# Fitting a nanobody to a CheW-like domain

The binder covers a patch of strands, loops and a short stretch of helix on its target, a CheW-like domain-containing protein from Chloroflexota. This surface mixes nonpolar side chains with arginines and aspartates. All structures and outcomes here are computed rather than measured, so every effect on binding is a prediction.

Target sequence: MLLISMGGEAYALPSSSVREVIRYREFTPVPGAPPILPGILSQRGLILPIVNAYPLLGLAAPPVSRATRLVIIAHRDVDLALLVEAVHDLAAIDLDTIEPLPVALDPARARFLRGLVHTGEQLIPLLDLDELIASVRA

Starting nanobody: QVQLQESGGGLVQPGGSLRLSCIASGRTDGIQAMGWFRQVPGKERTFVSGIIIWLDSTYYVNSVKGRFTISRDRAKNTVYLQMNSLKPEDTAVYYCAANRGSEYEAYWGQGTQVTVSS

Modelled complex:
Amino acid sequence: MLLISMGGEAYALPSSSVREVIRYREFTPVPGAPPILPGILSQRGLILPIVNAYPLLGLAAPPVSRATRLVIIAHRDVDLALLVEAVHDLAAIDLDTIEPLPVALDPARARFLRGLVHTGEQLIPLLDLDELIASVRA
Amino acid sequence: QVQLQESGGGLVQPGGSLRLSCIASGRTDGIQAMGWFRQVPGKERTFVSGIIIWLDSTYYVNSVKGRFTISRDRAKNTVYLQMNSLKPEDTAVYYCAANRGSEYEAYWGQGTQVTVSS
């Protein structure tokens, strides 16, 4: 899995869905677009939406920094660029041991999480790419 | 694997119109985006307009909004760019590009020249 930061918190992505991690760069903005789709990445013949998941997770987006990344995701035959605060590591995870989310977690945030996964001794929330894509299509 | 063929370029006076076409053939299943880029000599190809098929949405660079319209004929795997109110700054080679899902790479056409000059 790929470890990322959003809103100062760690999240996991399935590394099998990650194609590339690139530095944040200017993108083609879409006037009047919902906050979760601020624009498109349009370079070298690629045309894919940039997804801002901060509102979906109930997080405030930090200012762009040198650590800001776009994670190129391919999942269920769609490609998108996920906006993240930072990218940290690749870690091996045992997908057979996805643990349930805490009961007190905000239900709106919980919708976009598949559960908790271990990285060493830590438990990290795993993003639900199916729910993320469904929210973008709506 | 995907072949793209552009047509419709030419010489036109300022204020004129052209319609570009791009026909996709080969492995067209799984194309999730198509669009147009343009290039002037000595510079990079830059985005003009695109369709993200899985979002059923169209996009334009600011300099062409209101003048250019992109559309798609699903039955013929064809994308069109209607270019109205053409300006000398629109002069470029226009390239069609297509993206297949999960490939993170682009297929390109050979390009078609558009020249806007009095």

Residues are numbered sequentially along each chain, not by an antibody scheme. Every mutation is in the binder, whose variable loops are CDR1, CDR2 and CDR3. Each variant is built from and compared with the running best, initially the starting nanobody.

Variant 1. Changing tyrosine 59 to phenylalanine and glutamate 105 to isoleucine leaves computed binding about the same. In CDR2, either ring rests on target Val30 and Ile40, suggesting that the hydroxyl adds little. Position 105 in CDR3 only grazes target Leu46, before and after. Neither mutation is kept.

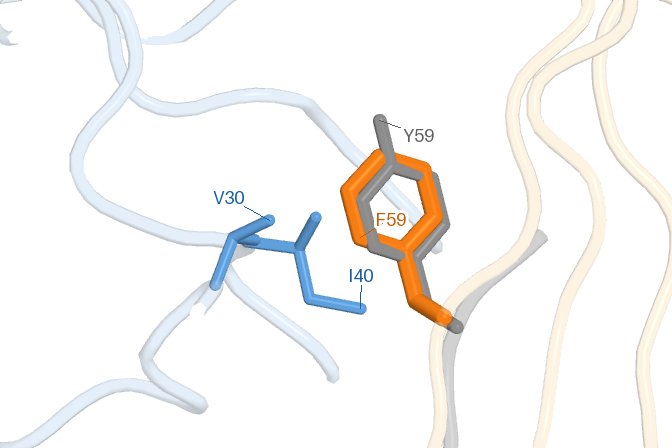
Tyrosine 59 to phenylalanine beside target Val30 and Ile40, with the old side chain gray, the new one orange and target residues blue. These views use one predicted model apiece and draw its polar contacts as dashes; a bond that most other predictions lack is treated as absent in the text.

Variant 2. With leucine 55 to isoleucine and tyrosine 59 to proline, computed binding goes up. In CDR2, Ile55 keeps target Pro49 and Val136 and exchanges Arg137 for Leu37, a more nonpolar neighbor. Pro59 only brushes target Val30, while binder Ile52 picks up target Ile40. A better hydrophobic fit may be responsible, though neither mutation can be credited alone. This becomes the running best.

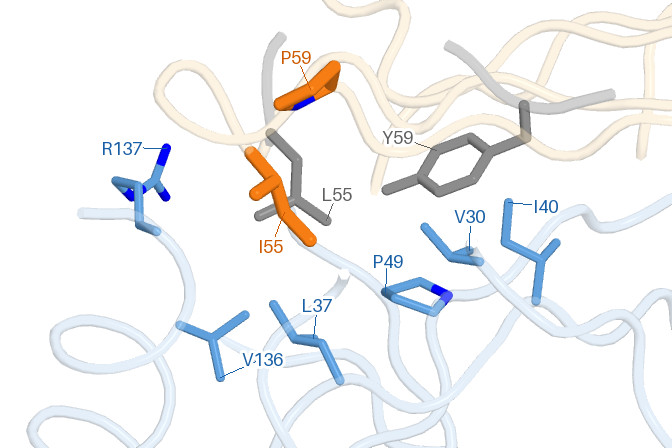
Leucine 55 to isoleucine and tyrosine 59 to proline, with target Val30, Leu37, Ile40, Pro49 and Val136.

Variant 3. Combining isoleucine 55 to tryptophan with serine 102 to phenylalanine is predicted to be harmless, without gain. Trp55 keeps target Leu37 but trades Pro49 and Val136 for target Val30 and Ala33. In CDR3, Phe102 meets target Ala74 and retains a backbone hydrogen bond to Asp79, losing the one to Arg19. Gains and losses may cancel, and the running best stands.

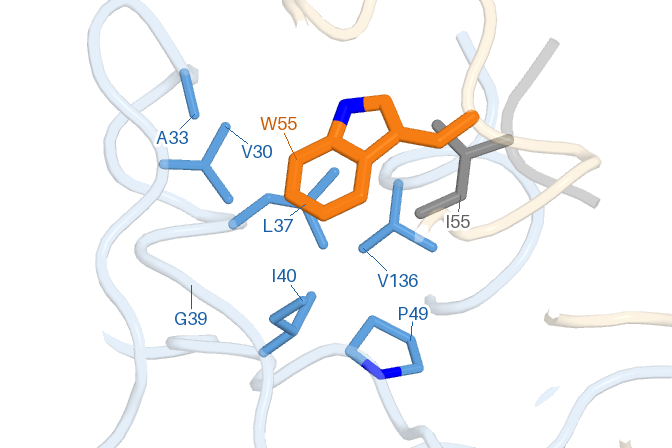
Isoleucine 55 to tryptophan among target Val30, Ala33, Leu37, Pro49 and Val136.

Variant 4. Alanine 97 to tryptophan with glutamate 105 to tryptophan ranks far lower. At the base of CDR3, Ala97 hardly reaches target Gly45, whereas Trp97 lies against Ile47. Binder Ala33, Phe37 and Phe47 lose target Ile47, Gly45 and Ser42 respectively, which suggests crowding. Position 105 remains peripheral. Both mutations are discarded.

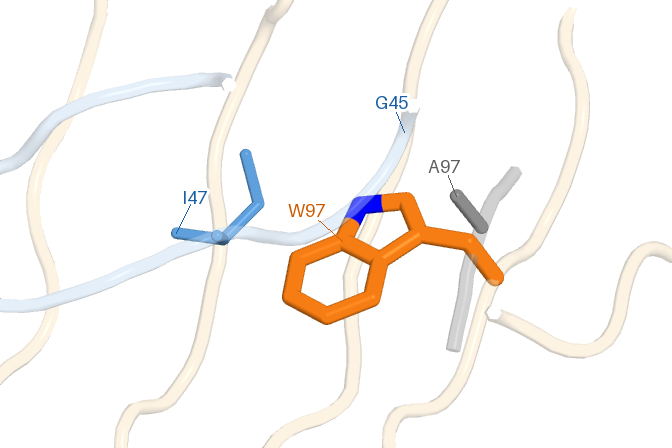
Alanine 97 to tryptophan beside target Gly45 and Ile47.

Variant 5. After glycine 50 to valine and alanine 106 to threonine, computed binding falls sharply. Val50 in CDR2 makes fuller contact with target Ile47, and Thr106 in CDR3 adds hydrogen bonds to the target backbone at Gly45 and Leu46. However, binder Phe47 loses target Ser42, and binder Ile52 loses target Leu48. The added bulk may disturb the surrounding fit. Neither is retained.

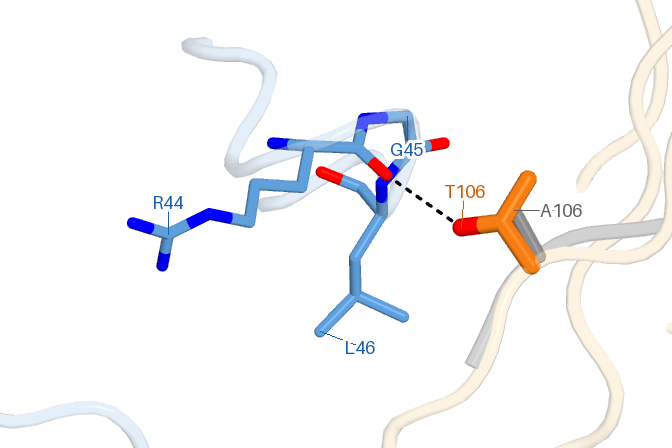
Alanine 106 to threonine beside target Arg44, Gly45 and Leu46.

Variant 6. Glutamine 32 to serine with tyrosine 104 to asparagine comes out ahead in the prediction. In CDR1, Gln32 only skims target Asp77 and Val78, but Ser32 hydrogen-bonds to Asp79, whose carboxylate suits a hydroxyl donor. Binder Asn99 also gains a bond to Asp79, losing one to target Gly45. In CDR3, Asn104 gives up the tyrosine's packing and its bonds to target Glu20 and Arg44. The bonding around Asp79 plausibly outweighs these losses, and both mutations enter the running best.

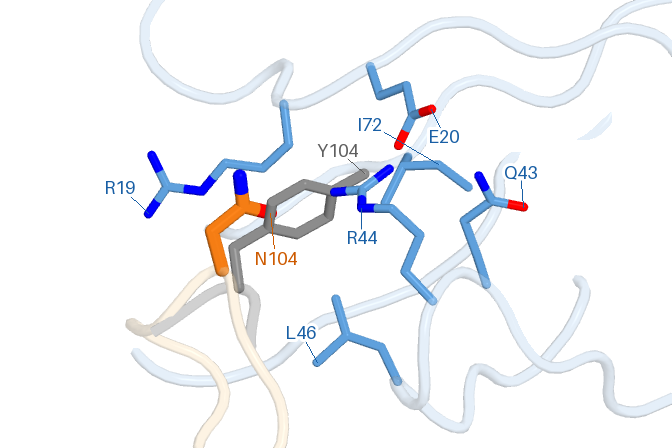
Tyrosine 104 to asparagine near target Arg19, Glu20, Arg44 and Leu46.

Variant 7. Serine 32 to aspartate with isoleucine 55 to leucine is predicted to be harmful. Asp32 bonds to the backbone of target Asp79 but brings two negative charges together. Leu55 lacks the contact with target Pro49, and binder Asp56 lets go of target Arg137. Repulsion and poorer packing may both contribute. The pair is dropped.

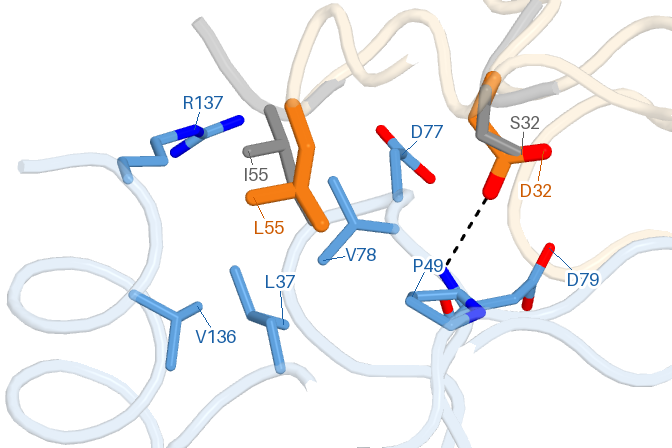
Serine 32 to aspartate and isoleucine 55 to leucine, with target Leu37, Pro49, Asp79 and Val136.

Variant 8. With isoleucine 52 to leucine and serine 102 to glutamate, the nanobody is less likely to bind, by the model. Leu52 in CDR2 keeps the same target partners: Ile40, Ile47, Leu48 and Pro49. Glu102 presses against target Asp77, which serine scarcely reaches, so charge repulsion is a possible cause. The running best is unchanged.

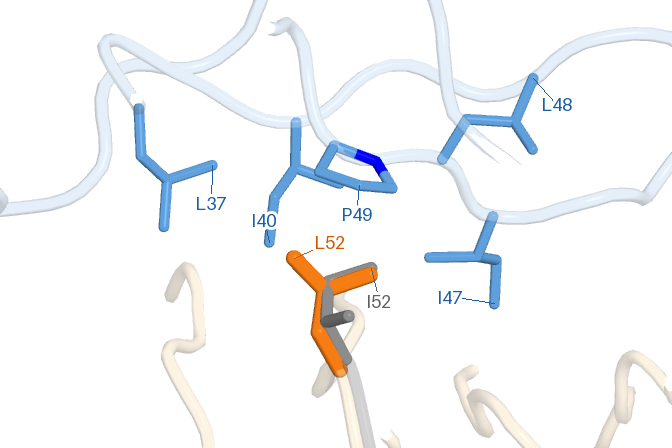
Isoleucine 52 to leucine among target Ile40, Ile47, Leu48 and Pro49.

Variant 9. Asparagine 99 to valine with alanine 106 to methionine comes out far behind in the prediction. No reliable pose emerges, so the new contacts are unknown. In CDR3, valine cannot make side-chain hydrogen bonds as asparagine can, and methionine may be too large where alanine meets target Gly45. Neither is kept.

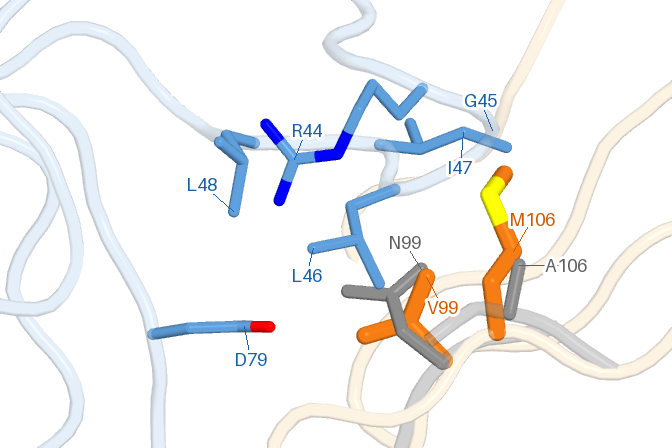
Asparagine 99 to valine and alanine 106 to methionine, laid onto the earlier pose near target Gly45, Ile47 and Asp79.

Variant 10. Computed binding goes down steeply with isoleucine 55 to asparagine and aspartate 56 to glutamate. Polar Asn55 leaves target Leu37, Pro49 and Val136 for Arg137. Glu56 loses the backbone hydrogen bond to Arg137, and binder Trp54 loses target Leu80 and Ile133. This stretch of CDR2 appears to loosen, and the variant is set aside.

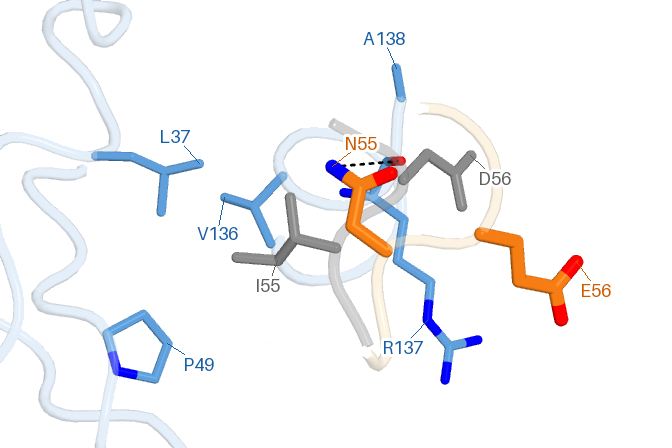
Isoleucine 55 to asparagine and aspartate 56 to glutamate, with target Leu37, Pro49, Val136 and Arg137.

Variant 11. Isoleucine 55 to valine with asparagine 99 to threonine ranks about level. The smaller Val55 touches the target only lightly. Thr99 preserves the contact with target Leu46 and the bond to the Ile47 backbone. Binder positions 32 and 99 both lose their bonds to target Asp79, but binder Ser102 gains bonds to Asp77 and Asp79, perhaps compensating. The running best stays.

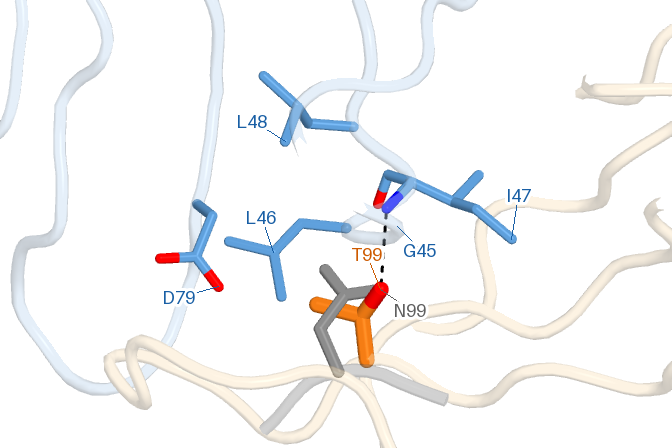
Asparagine 99 to threonine beside target Leu46, Ile47 and Asp79.

Variant 12. Serine 32 to valine with asparagine 104 to lysine is predicted to be very harmful. Val32 has no hydroxyl and loses the bond to target Asp79, while position 104 stays marginal near target Arg19. The pose shifts, and binder Pro59 and Val61 leave target Val30. Loss of a polar anchor may contribute. Neither mutation carries forward.

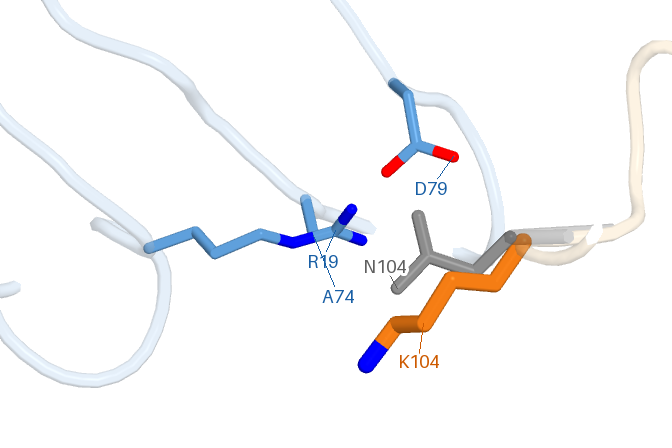
Asparagine 104 to lysine near target Arg19, Ala74 and Asp79, with the old binder laid onto the new pose.

Variant 13. Changing serine 102 to glutamate and asparagine 104 to isoleucine lowers computed binding. Both positions make only glancing contact before and after, although binder Val61 loses target Val30. Glu102 shows no close approach to target Asp77 here, and the contacts do not clearly explain the result. Both are discarded.

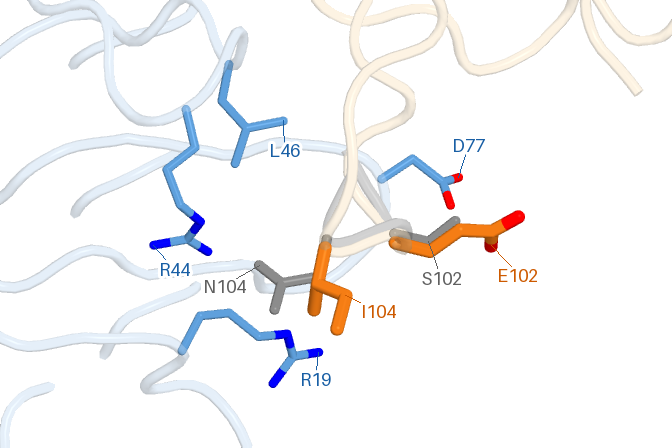
Serine 102 to glutamate and asparagine 104 to isoleucine, with target Arg19, Arg44, Leu46 and Asp77.

Variant 14. Proline 59 to serine with arginine 100 to lysine makes binding much less likely, by the model. Position 59 moves from target Val30 to Ile40, and binder Asp56 loses target Arg137. In CDR3, where Arg100 only grazes target Asp79, Lys100 and Gly101 gain backbone bonds to target Arg19. Proline's rigidity may help position CDR2, but its effect is not isolated. The running best holds.

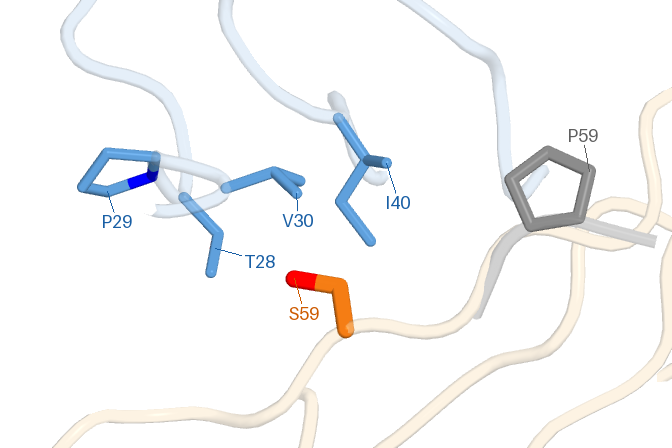
Proline 59 to serine near target Thr28, Val30 and Ile40, with the old binder laid onto the new pose.

Variant 15. With tryptophan 54 to phenylalanine and alanine 97 to glycine, the design ranks far lower. Phe54 keeps target Pro49 and Val78 but no longer reaches Leu80, Ile133 or Val136. Lacking the indole NH, it also loses the bond to the target Asp79 backbone. Position 97 has little contact either way, making the smaller ring the likelier cause. Neither is retained.

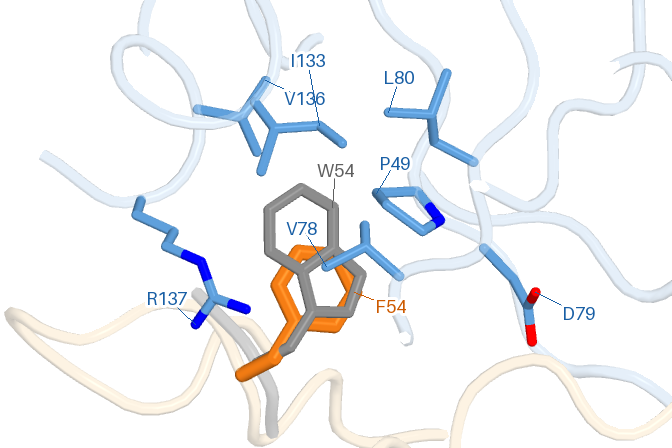
Tryptophan 54 to phenylalanine among target Pro49, Val78, Asp79, Leu80, Ile133 and Val136.

Variant 16. Proline 59 to tyrosine with asparagine 99 to glutamine comes out behind in the prediction. Tyr59 adds target Ile40, and Gln99 keeps the bonds to target Ile47 and Asp79. Yet binder Ala33 and Ile52 lose target Ile47 and Ile40 respectively, and binder Asp56 loses its backbone bond. The larger side chains may displace their neighbors, and are not kept.

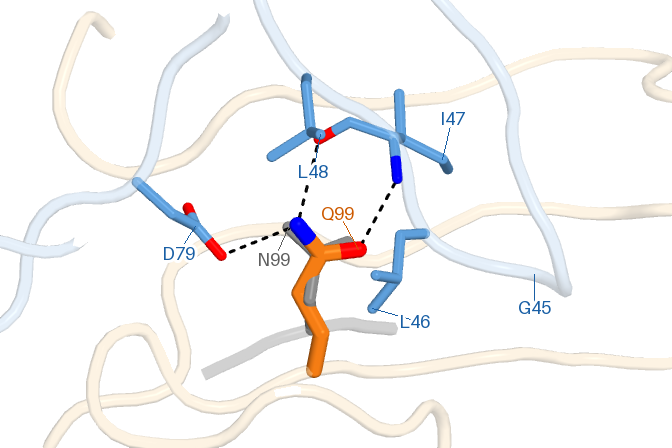
Asparagine 99 to glutamine beside target Leu46, Ile47 and Asp79.

The overall best is variant 6, which ranks far higher than the start and has a confidently predicted interface. It carries glutamine 32 to serine, leucine 55 to isoleucine, tyrosine 59 to proline and tyrosine 104 to asparagine.

Final sequence: QVQLQESGGGLVQPGGSLRLSCIASGRTDGISAMGWFRQVPGKERTFVSGIIIWIDSTPYVNSVKGRFTISRDRAKNTVYLQMNSLKPEDTAVYYCAANRGSENEAYWGQGTQVTVSS

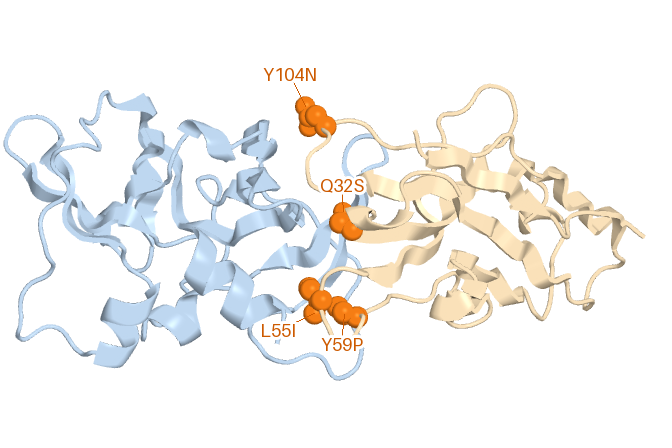
The final complex, with the target pale blue, the binder pale orange and side chains that differ from the start as orange spheres.

The predictions favor a binder with a hydrophobic CDR2: Ile52 against target Ile40 and Ile47 through Pro49, Trp54 reaching from Pro49 to the helix, and a nonpolar residue at 55. Binder Phe37 and Phe47 cover target Ile47, Pro59 and Val61 meet target Val30, and Asp56 pairs with the target Arg137 backbone. Compact polar side chains complete the interface, with serine at 32 facing target Asp79 and asparagine or threonine at 99 bonding to the target Ile47 backbone. Position 104 needs no large ring.

Because the mutations come in pairs, individual preferences remain inferences. The predictions disfavor added bulk at binder positions 50, 97 and 106, negative charge at 32 and 102, a smaller ring at 54, and new contacts that come at the expense of the surrounding fit.